# Side-chain swaps in a nanobody against glycine cleavage system H protein

The target was the lipoyl-binding domain of glycine cleavage system H protein from Allorhizobium ampelinum.

Target sequence: IATVGITAHAAEQLGDLVFVELPEVGATFAKDGQAATVESVKAASDVYCPLDGEVTEINQAIVDDPSLVNSDPRGAGWFFKLK

Starting nanobody, numbered sequentially along the chain: QVQLVETGGGLVQPGGSLRLSCTASGYTFSKYMMNWVRQAPGKGLEWLSGINGDGDRAYYVDSVKGRFTISRDNAKNTLYLQMNSLQPDDTAVYFCARIVRGRRRGGGGGYWGQGTQVTVSS

This is the structural model for those sequences.
């Protein structure tokens, strides 16, 4: 099981996020496939899947309130899990 | 049932001020980022401002920074937009929204209020 998120550096470079779109549970991706999208006031960016896998869990909390990605990128700011 | 109801729109002269309110019901208000979006006549939707669930981080497009202030009162389930230094270009219907699709996807979708008309005219 891998937990996918963005680095603190990436979160800082984008600025505070205002929108997060996550994949569906059960979706499958190849490595480097586009799995999620984030937007800040300044820019939009894609989040690519780091491994081949199937999404087992998504973090609805960051969809509801994207500021969690900036405030706690290593903890509450996780995006989705793969198997 | 999620409901969002905007109030406070009206007619003002250039340079004037208005405070918009949005009362939320049917969900745990403090869990969600909230947003103000507007639609000028004949134009698409424009995201203006957002505020995180706790209310301690606010975000603005450049065109309204310094003139508009978003705030929320989670005890009253109410979102606010203080609009100062209004100009004719600010004329639009203003919407309160809980979930806004990203700008790449047109900014629609999610839960929205009915909107309140703001008209800035001599």
């Amino acid at each position: 099981i891998a937990t996918v998120g963005i680095t603190a550096h990436a979160a800082e470079q984008l600025g505070d996020l205002v929108f997060v779109e996550l994949p569906e549970v059960g979706a499958t991706f190849a490595k480097d496939g586009q799995a999620a999208t984030v937007e800040s006031v300044k820019a939009a960016s894609d989040v690519y899947c780091p491994l081949d896998g199937e999404v087992t869990e998504i973090n609805q909390a960051i969809v509801d309130d994207p500021s969690l990605v900036n405030s706690d990128p290593r903890g509450a700011g996780w995006f989705f899990k793969l198997k | 049932q999620v409901q969002l109801v905007e109030t406070g729109g009206g007619l003002v002269q250039p340079g004037g001020s208005l405070r918009l309110s949005c009362t939320a019901s049917g969900y745990t208000f403090s869990k969600y980022m909230m947003n103000w979006v507007r639609q000028a006549p004949g134009k698409g939707l424009e995201w203006l401002s957002g505020i995180n669930g706790d209310g301690d981080r606010a975000y603005y497009v450049d065109s309204v920074k310094g003139r508009f202030t978003i705030s929320r009162d989670n005890a009253k389930n109410t979102l606010y937009l203080q609009m100062n230094s209004l100009q004719p270009d600010d004329t639009a219907v203003y919407f309160c929204a809980r979930i806004v699709r990203g700008r790449r996807r047109g900014g629609g979708g999610g839960y929205w209020g009915q909107g309140t008309q703001v008209t800035v005219s001599s």

Every structure and binding effect described here was predicted by computation rather than measured.

Step 1. With V100Y and R104K in CDR3, the binder was predicted to be looser than the reference, initially the starting design. Val100 had grazed target Phe19, while Arg104 had rested against target Ala44 and formed a salt bridge with target Asp46. The variant could not be placed reliably. Lysine kept the charge, so either arginine's shape or the added bulk of tyrosine may have mattered.

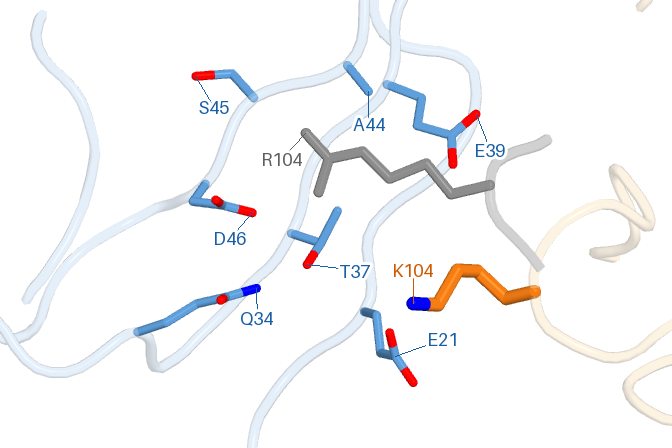
R104K on the earlier pose near target Ala44 and Asp46, with the old side chain gray, the new one orange and target residues blue. In every panel, a dashed line is a polar contact in that particular model; the text goes by what most predictions agree on, which may be fewer bonds.

Step 2. The CDR3 swaps V100W and G106L were expected to strengthen the complex, and the variant became the reference. Where valine had grazed target Phe19, tryptophan lightly touched target Val20, Glu21 and Val63, and binder Arg103 gained packing against that phenylalanine. Position 106 made no lasting contact before or after. Either swap may have helped by reshaping the loop.

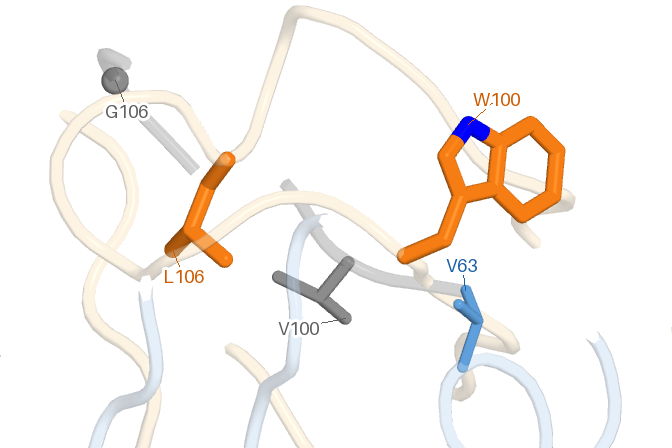
V100W and G106L on the new pose, with target Val63.

Step 3. Once K31R in CDR1, R57L in CDR2 and G102L in CDR3 were introduced, predicted binding became far weaker. Lys31 and Gly102 had made only glancing contacts, but Arg57 had formed a salt bridge with target Asp16, which leucine could not supply. That loss was a plausible cause, although no dependable structure emerged to check it.

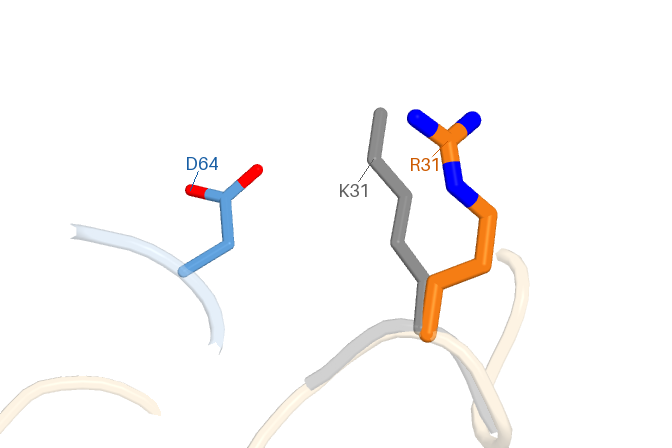
K31R on the earlier pose, beside target Asp64.

Step 4. Carrying Y32M in CDR1 and R103K in CDR3, the binder was modelled as far looser than the reference. Tyr32 had leaned on target Asp64. Arg103 had packed against target Phe19 and Val41, paired with target Glu39 and hydrogen-bonded to the target backbone at Ser40 and Val41. The variant's position was uncertain, but lysine's single amino group seemed unlikely to reproduce that network.

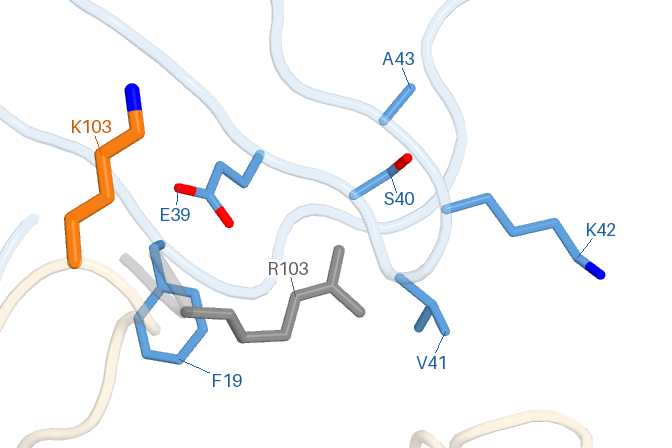
R103K on the earlier pose, with target Phe19, Glu39, Ser40 and Val41.

Step 5. Y59E in CDR2 and G102M in CDR3 were expected to weaken the complex greatly. Tyr59 had covered target Asp16, Val18 and Val41, and Gly102 had brushed target Phe19, Glu21 and Glu39. No convincing arrangement was found. Glutamate may have given up packing while bringing a negative charge near the aspartate, and methionine may have restricted the loop.

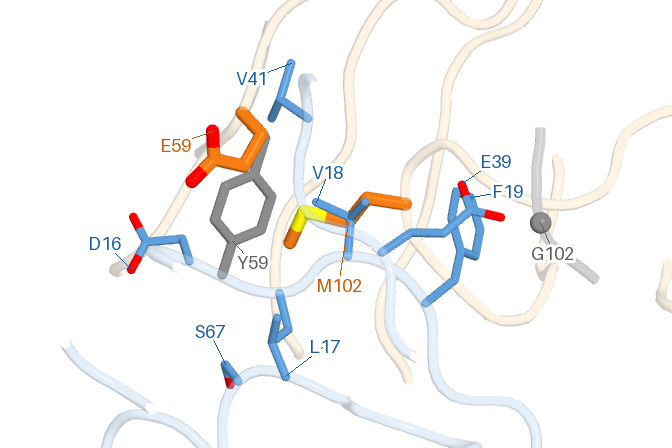
Y59E and G102M on the earlier pose, with target Asp16, Val18, Phe19 and Glu39.

Step 6. Once CDR3 received R101L, G102N and R103N, the nanobody became a much weaker binder in the prediction. Arg101 and Gly102 had only skimmed the target, whereas Arg103 had bonded to target residues Glu39 through Val41. Short, neutral asparagine probably could not replace it, though the new contacts remained unresolved.

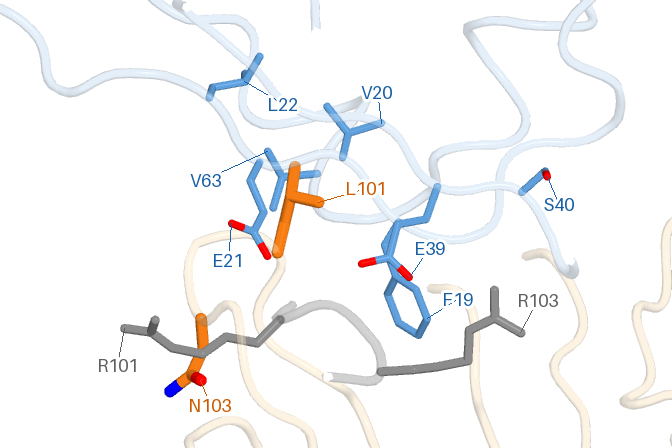
R103N and R101L on the earlier pose, with target Phe19, Glu21 and Glu39.

Step 7. With Y59K and W100M, computed binding was far looser than that of the reference. The swaps removed one aromatic side chain from target Asp16, Val18 and Val41, and another from its light contact near target Val63. The model settled on no clear complex. Lysine offered a charge complementary to the aspartate, but this apparently did not make up for the lost rings.

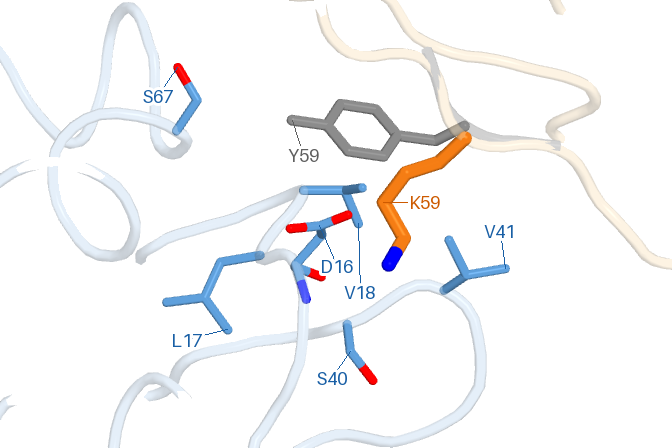
Y59K on the earlier pose, with target Asp16, Val18 and Val41.

Step 8. G102L and R103I in CDR3 were expected to weaken the complex. Leu102 now packed against target Val18 and Val41, Ile103 lay against target Glu39, Ala43 and Ala44, and binder Arg101 gained contacts including a salt bridge to target Glu21. However, the polar bonds of the Arg103 side chain disappeared, binder Trp47 left target Val18, and binder Asn52 left target Ser67. The new packing seemed insufficient to offset these losses.

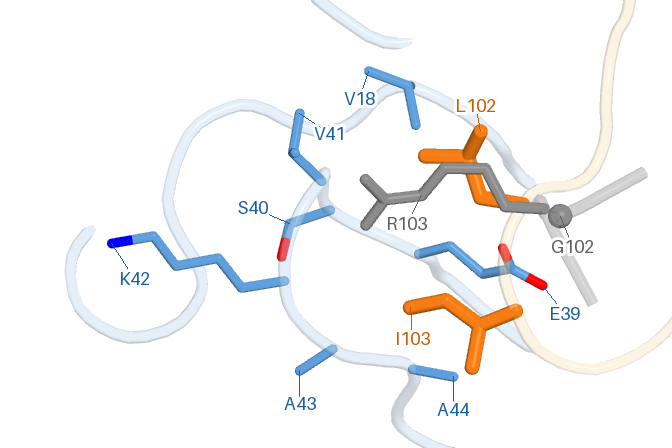
R103I and G102L on the new pose, with target Val18, Glu39, Val41 and Ala43.

Step 9. After W100T and R103F entered CDR3, predicted binding became weaker. Thr100 merely grazed target Phe19, and Phe103 retained only the backbone hydrogen bond to target Glu39. The binder shifted, and its Arg104 took up contacts with target Glu39, Val41 and Lys42. CDR2 meanwhile lost the links from Asn52 to target Ser67 and from Arg57 to target Asp16, suggesting that one loop had adjusted at another's expense.

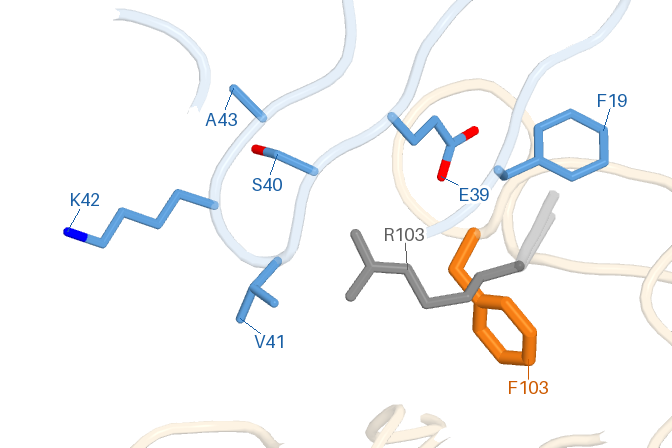
R103F with target Phe19, Glu39, Val41 and Lys42.

Step 10. The variant with R103S and R104D was predicted to be far looser than the reference. Serine was too short to span the contacts of Arg103, and aspartate reversed the charge of Arg104, which had only brushed target Ala44. No trustworthy placement resulted. A less positive CDR3 was probably a poorer match for the acidic surface around target Glu39.

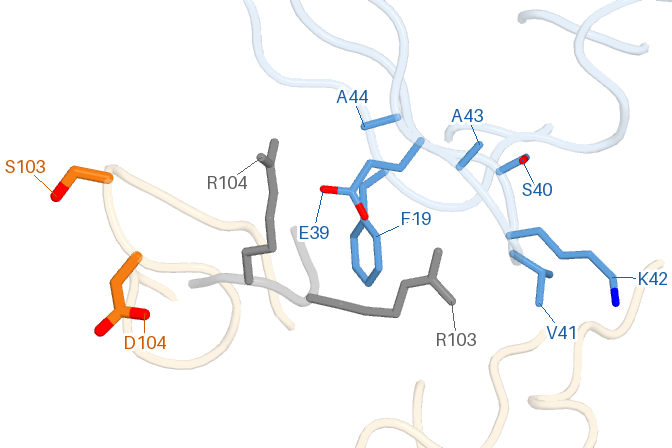
R103S and R104D on the earlier pose, with target Glu39, Val41 and Ala44.

Step 11. Together, Y32R, W100Y and R104T were expected to weaken the complex severely. Tyr32 had packed against target Asp64, while Trp100 and Arg104 had made marginal contacts. With the variant's binding geometry undetermined, these contacts did not explain so large an effect.

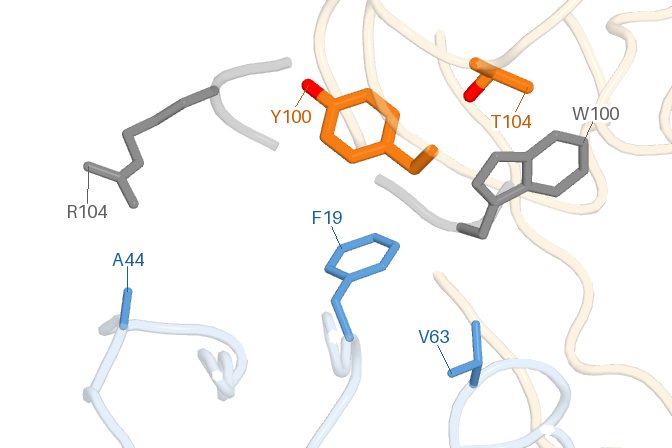
W100Y and R104T on the earlier pose, with target Phe19, Ala44 and Val63.

Step 12. Once Y59R, R101K and R105N were introduced, modelled binding became far weaker. The conservative swap at 101 affected only light contacts, but the others removed the Tyr59 ring from target Asp16, Val18 and Val41 and the Arg105 charge from its salt bridge with target Glu21. Either loss could have contributed, and the variant gave no reliable structure to distinguish them.

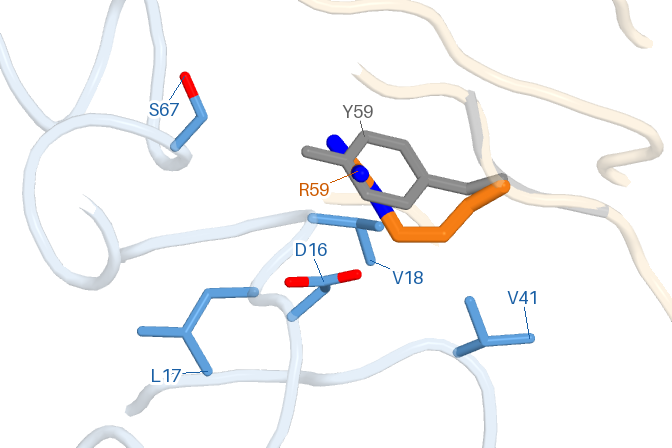
Y59R on the earlier pose, with target Asp16, Val18 and Val41.

Step 13. With M33Q in CDR1 and R101Y in CDR3, the binder was predicted to be tighter than the reference and replaced it. Gln33 kept methionine's packing against target Pro66 and its backbone bond to target Asp64, but exchanged packing against target Val18 for a hydrogen bond to that residue's backbone. Tyr101, like arginine, skimmed target Phe19 and Glu21, while binder Arg103 lost its packing against the former. Satisfying a backbone polar group may have helped, although neither swap was tested alone.

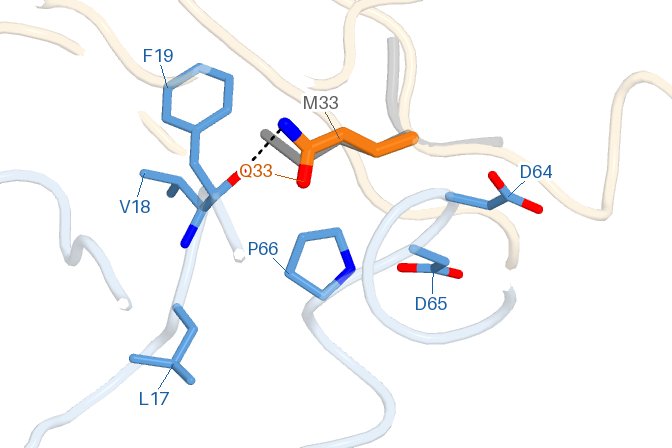
M33Q with target Val18, Asp64 and Pro66.

Step 14. Y32R in CDR1 and D54K in CDR2 were expected to weaken the complex greatly. Arg32 kept tyrosine's packing against target Asp64 and added a salt bridge to it, while Lys54 lost the faint contact that aspartate had made with target Asp65. The contacts did not account for the result, a reminder that an extra charge pair need not improve a design.

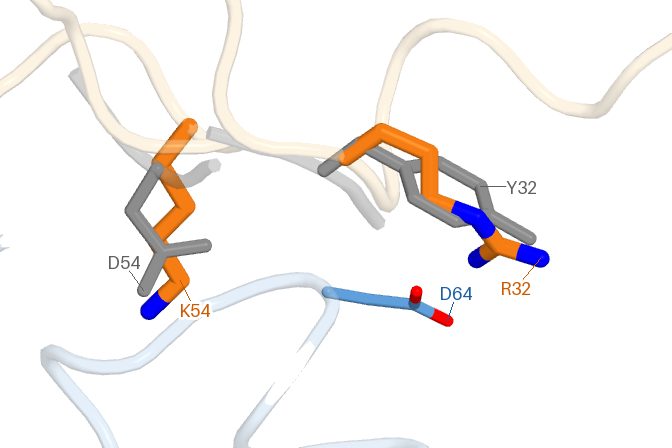
Y32R and D54K with target Asp64.

Step 15. Once I99N, Y101R and G108E were made in CDR3, predicted binding became far tighter, and this variant became the reference. Ile99 had packed against target Phe19, whereas Asn99 hydrogen-bonded to target Asp64. The restored Arg101 now formed a salt bridge with target Glu21, and position 108 still had no persistent contact. Binder Gln33 and Trp100 both gained packing against target Val18, with Trp100 also bonding to its backbone, although binder Trp47 lost contact with target Phe19. The swaps may jointly have seated the loop better.

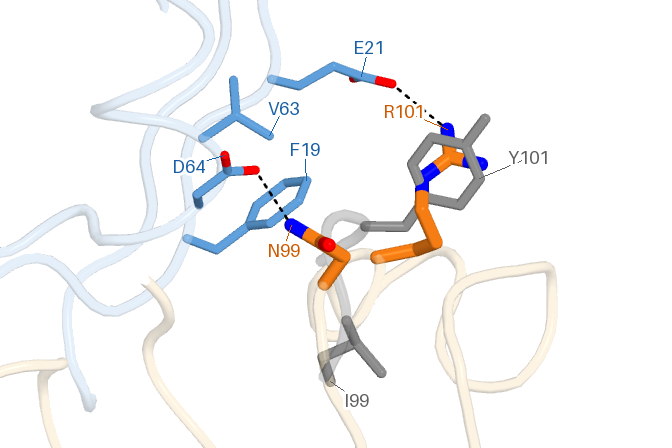
I99N and Y101R with target Phe19, Glu21 and Asp64.

Step 16. With K31Y in CDR1 and Y59H in CDR2, the binder was computed to be far looser than the reference. Lys31 had scarcely reached target Asp64 and Asp65, while Tyr59 had rested on target Asp16 and Val18. The new arrangement was uncertain. Histidine's smaller, more polar ring may have covered that patch poorly, or Tyr31 may have been hard to accommodate.

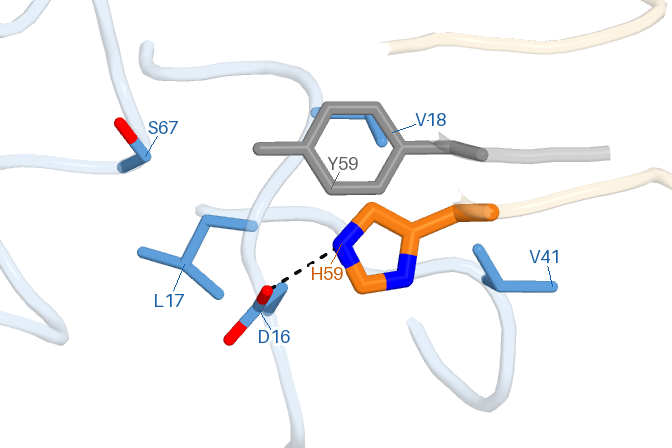
Y59H with target Asp16, Val18 and Val41.

Step 17. R104S and R105V in CDR3 were expected to weaken the complex sharply. Ser104 lost arginine's slight contact with target Glu39, and Val105 packed against target Phe19 in place of the salt bridge to target Glu21. Binder Asn99 also lost its bond to target Asp64, and Trp100 its packing against target Val18 and Phe19. One or both arginines may therefore have helped hold the rest of the loop in place.

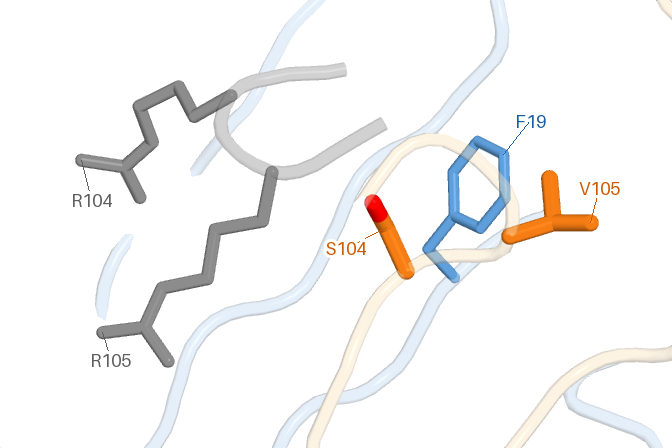
R105V and R104S on the new pose, with target Phe19.

Step 18. Once G53D, Y59F and W100F were introduced, the nanobody became a far weaker binder in the model. The Gly53 backbone had bonded to target Asp65, Tyr59 had covered target Asp16 and Val18, and Trp100 had packed against target Val18 and Phe19 while bonding to the valine's backbone. No clear binding mode emerged. Asp53 may have been repelled by the target's aspartate, and the phenylalanines lacked the hydrogen-bonding groups of the rings they replaced.

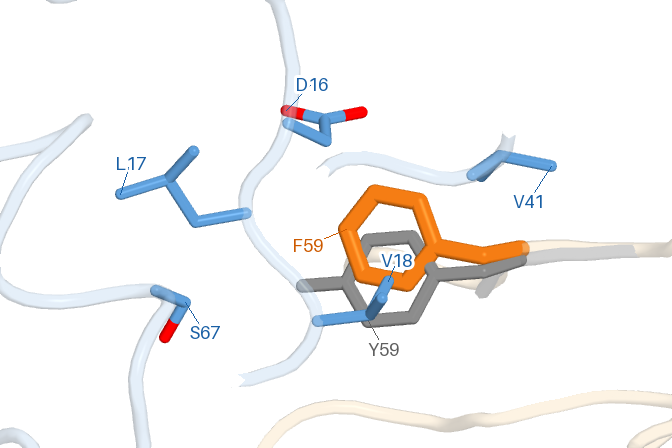
Y59F on the earlier pose, with target Asp16, Val18 and Val41.

The best design was that of step 15, which was predicted to bind far better than the start. It carried M33Q, I99N, V100W, G106L and G108E, with position 101 returned to arginine.

Final sequence: QVQLVETGGGLVQPGGSLRLSCTASGYTFSKYQMNWVRQAPGKGLEWLSGINGDGDRAYYVDSVKGRFTISRDNAKNTLYLQMNSLQPDDTAVYFCARNWRGRRRLGEGGYWGQGTQVTVSS

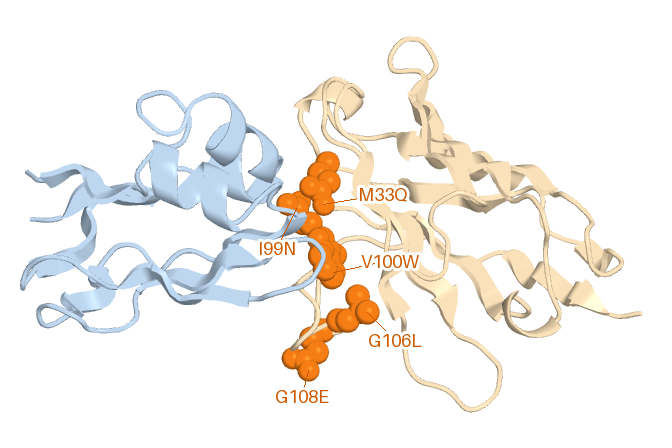
The final complex, with the target pale blue, the binder pale orange and the side chains that differ from the start as orange spheres.

The predictions favored a binder that covered the target's hydrophobic Val18, Phe19 and Val41 with aromatic side chains, here framework Trp47, Tyr59 and Trp100. They also favored hydrogen bonds to the target backbone, from Gln33 and Trp100 at target Val18 and from Arg103 at target Ser40 and Val41. Around this patch, arginines met the target's acids: Arg57 at Asp16, Arg101 and Arg105 at Glu21, and Arg103 at Glu39. Framework Asp62 paired with target Lys42, while binder Tyr32, Gln33, Asn52, Gly53 and Asn99 engaged the target from Asp64 to Ser67 with uncharged groups.

The predictions disfavored every variant that replaced Tyr32, Tyr59, Trp100, Gly102 or Arg103, even with a similar residue, as well as those that traded an arginine's salt bridge for hydrophobic packing. Because the swaps always came in groups, these preferences were firmer for the combinations than for any single position.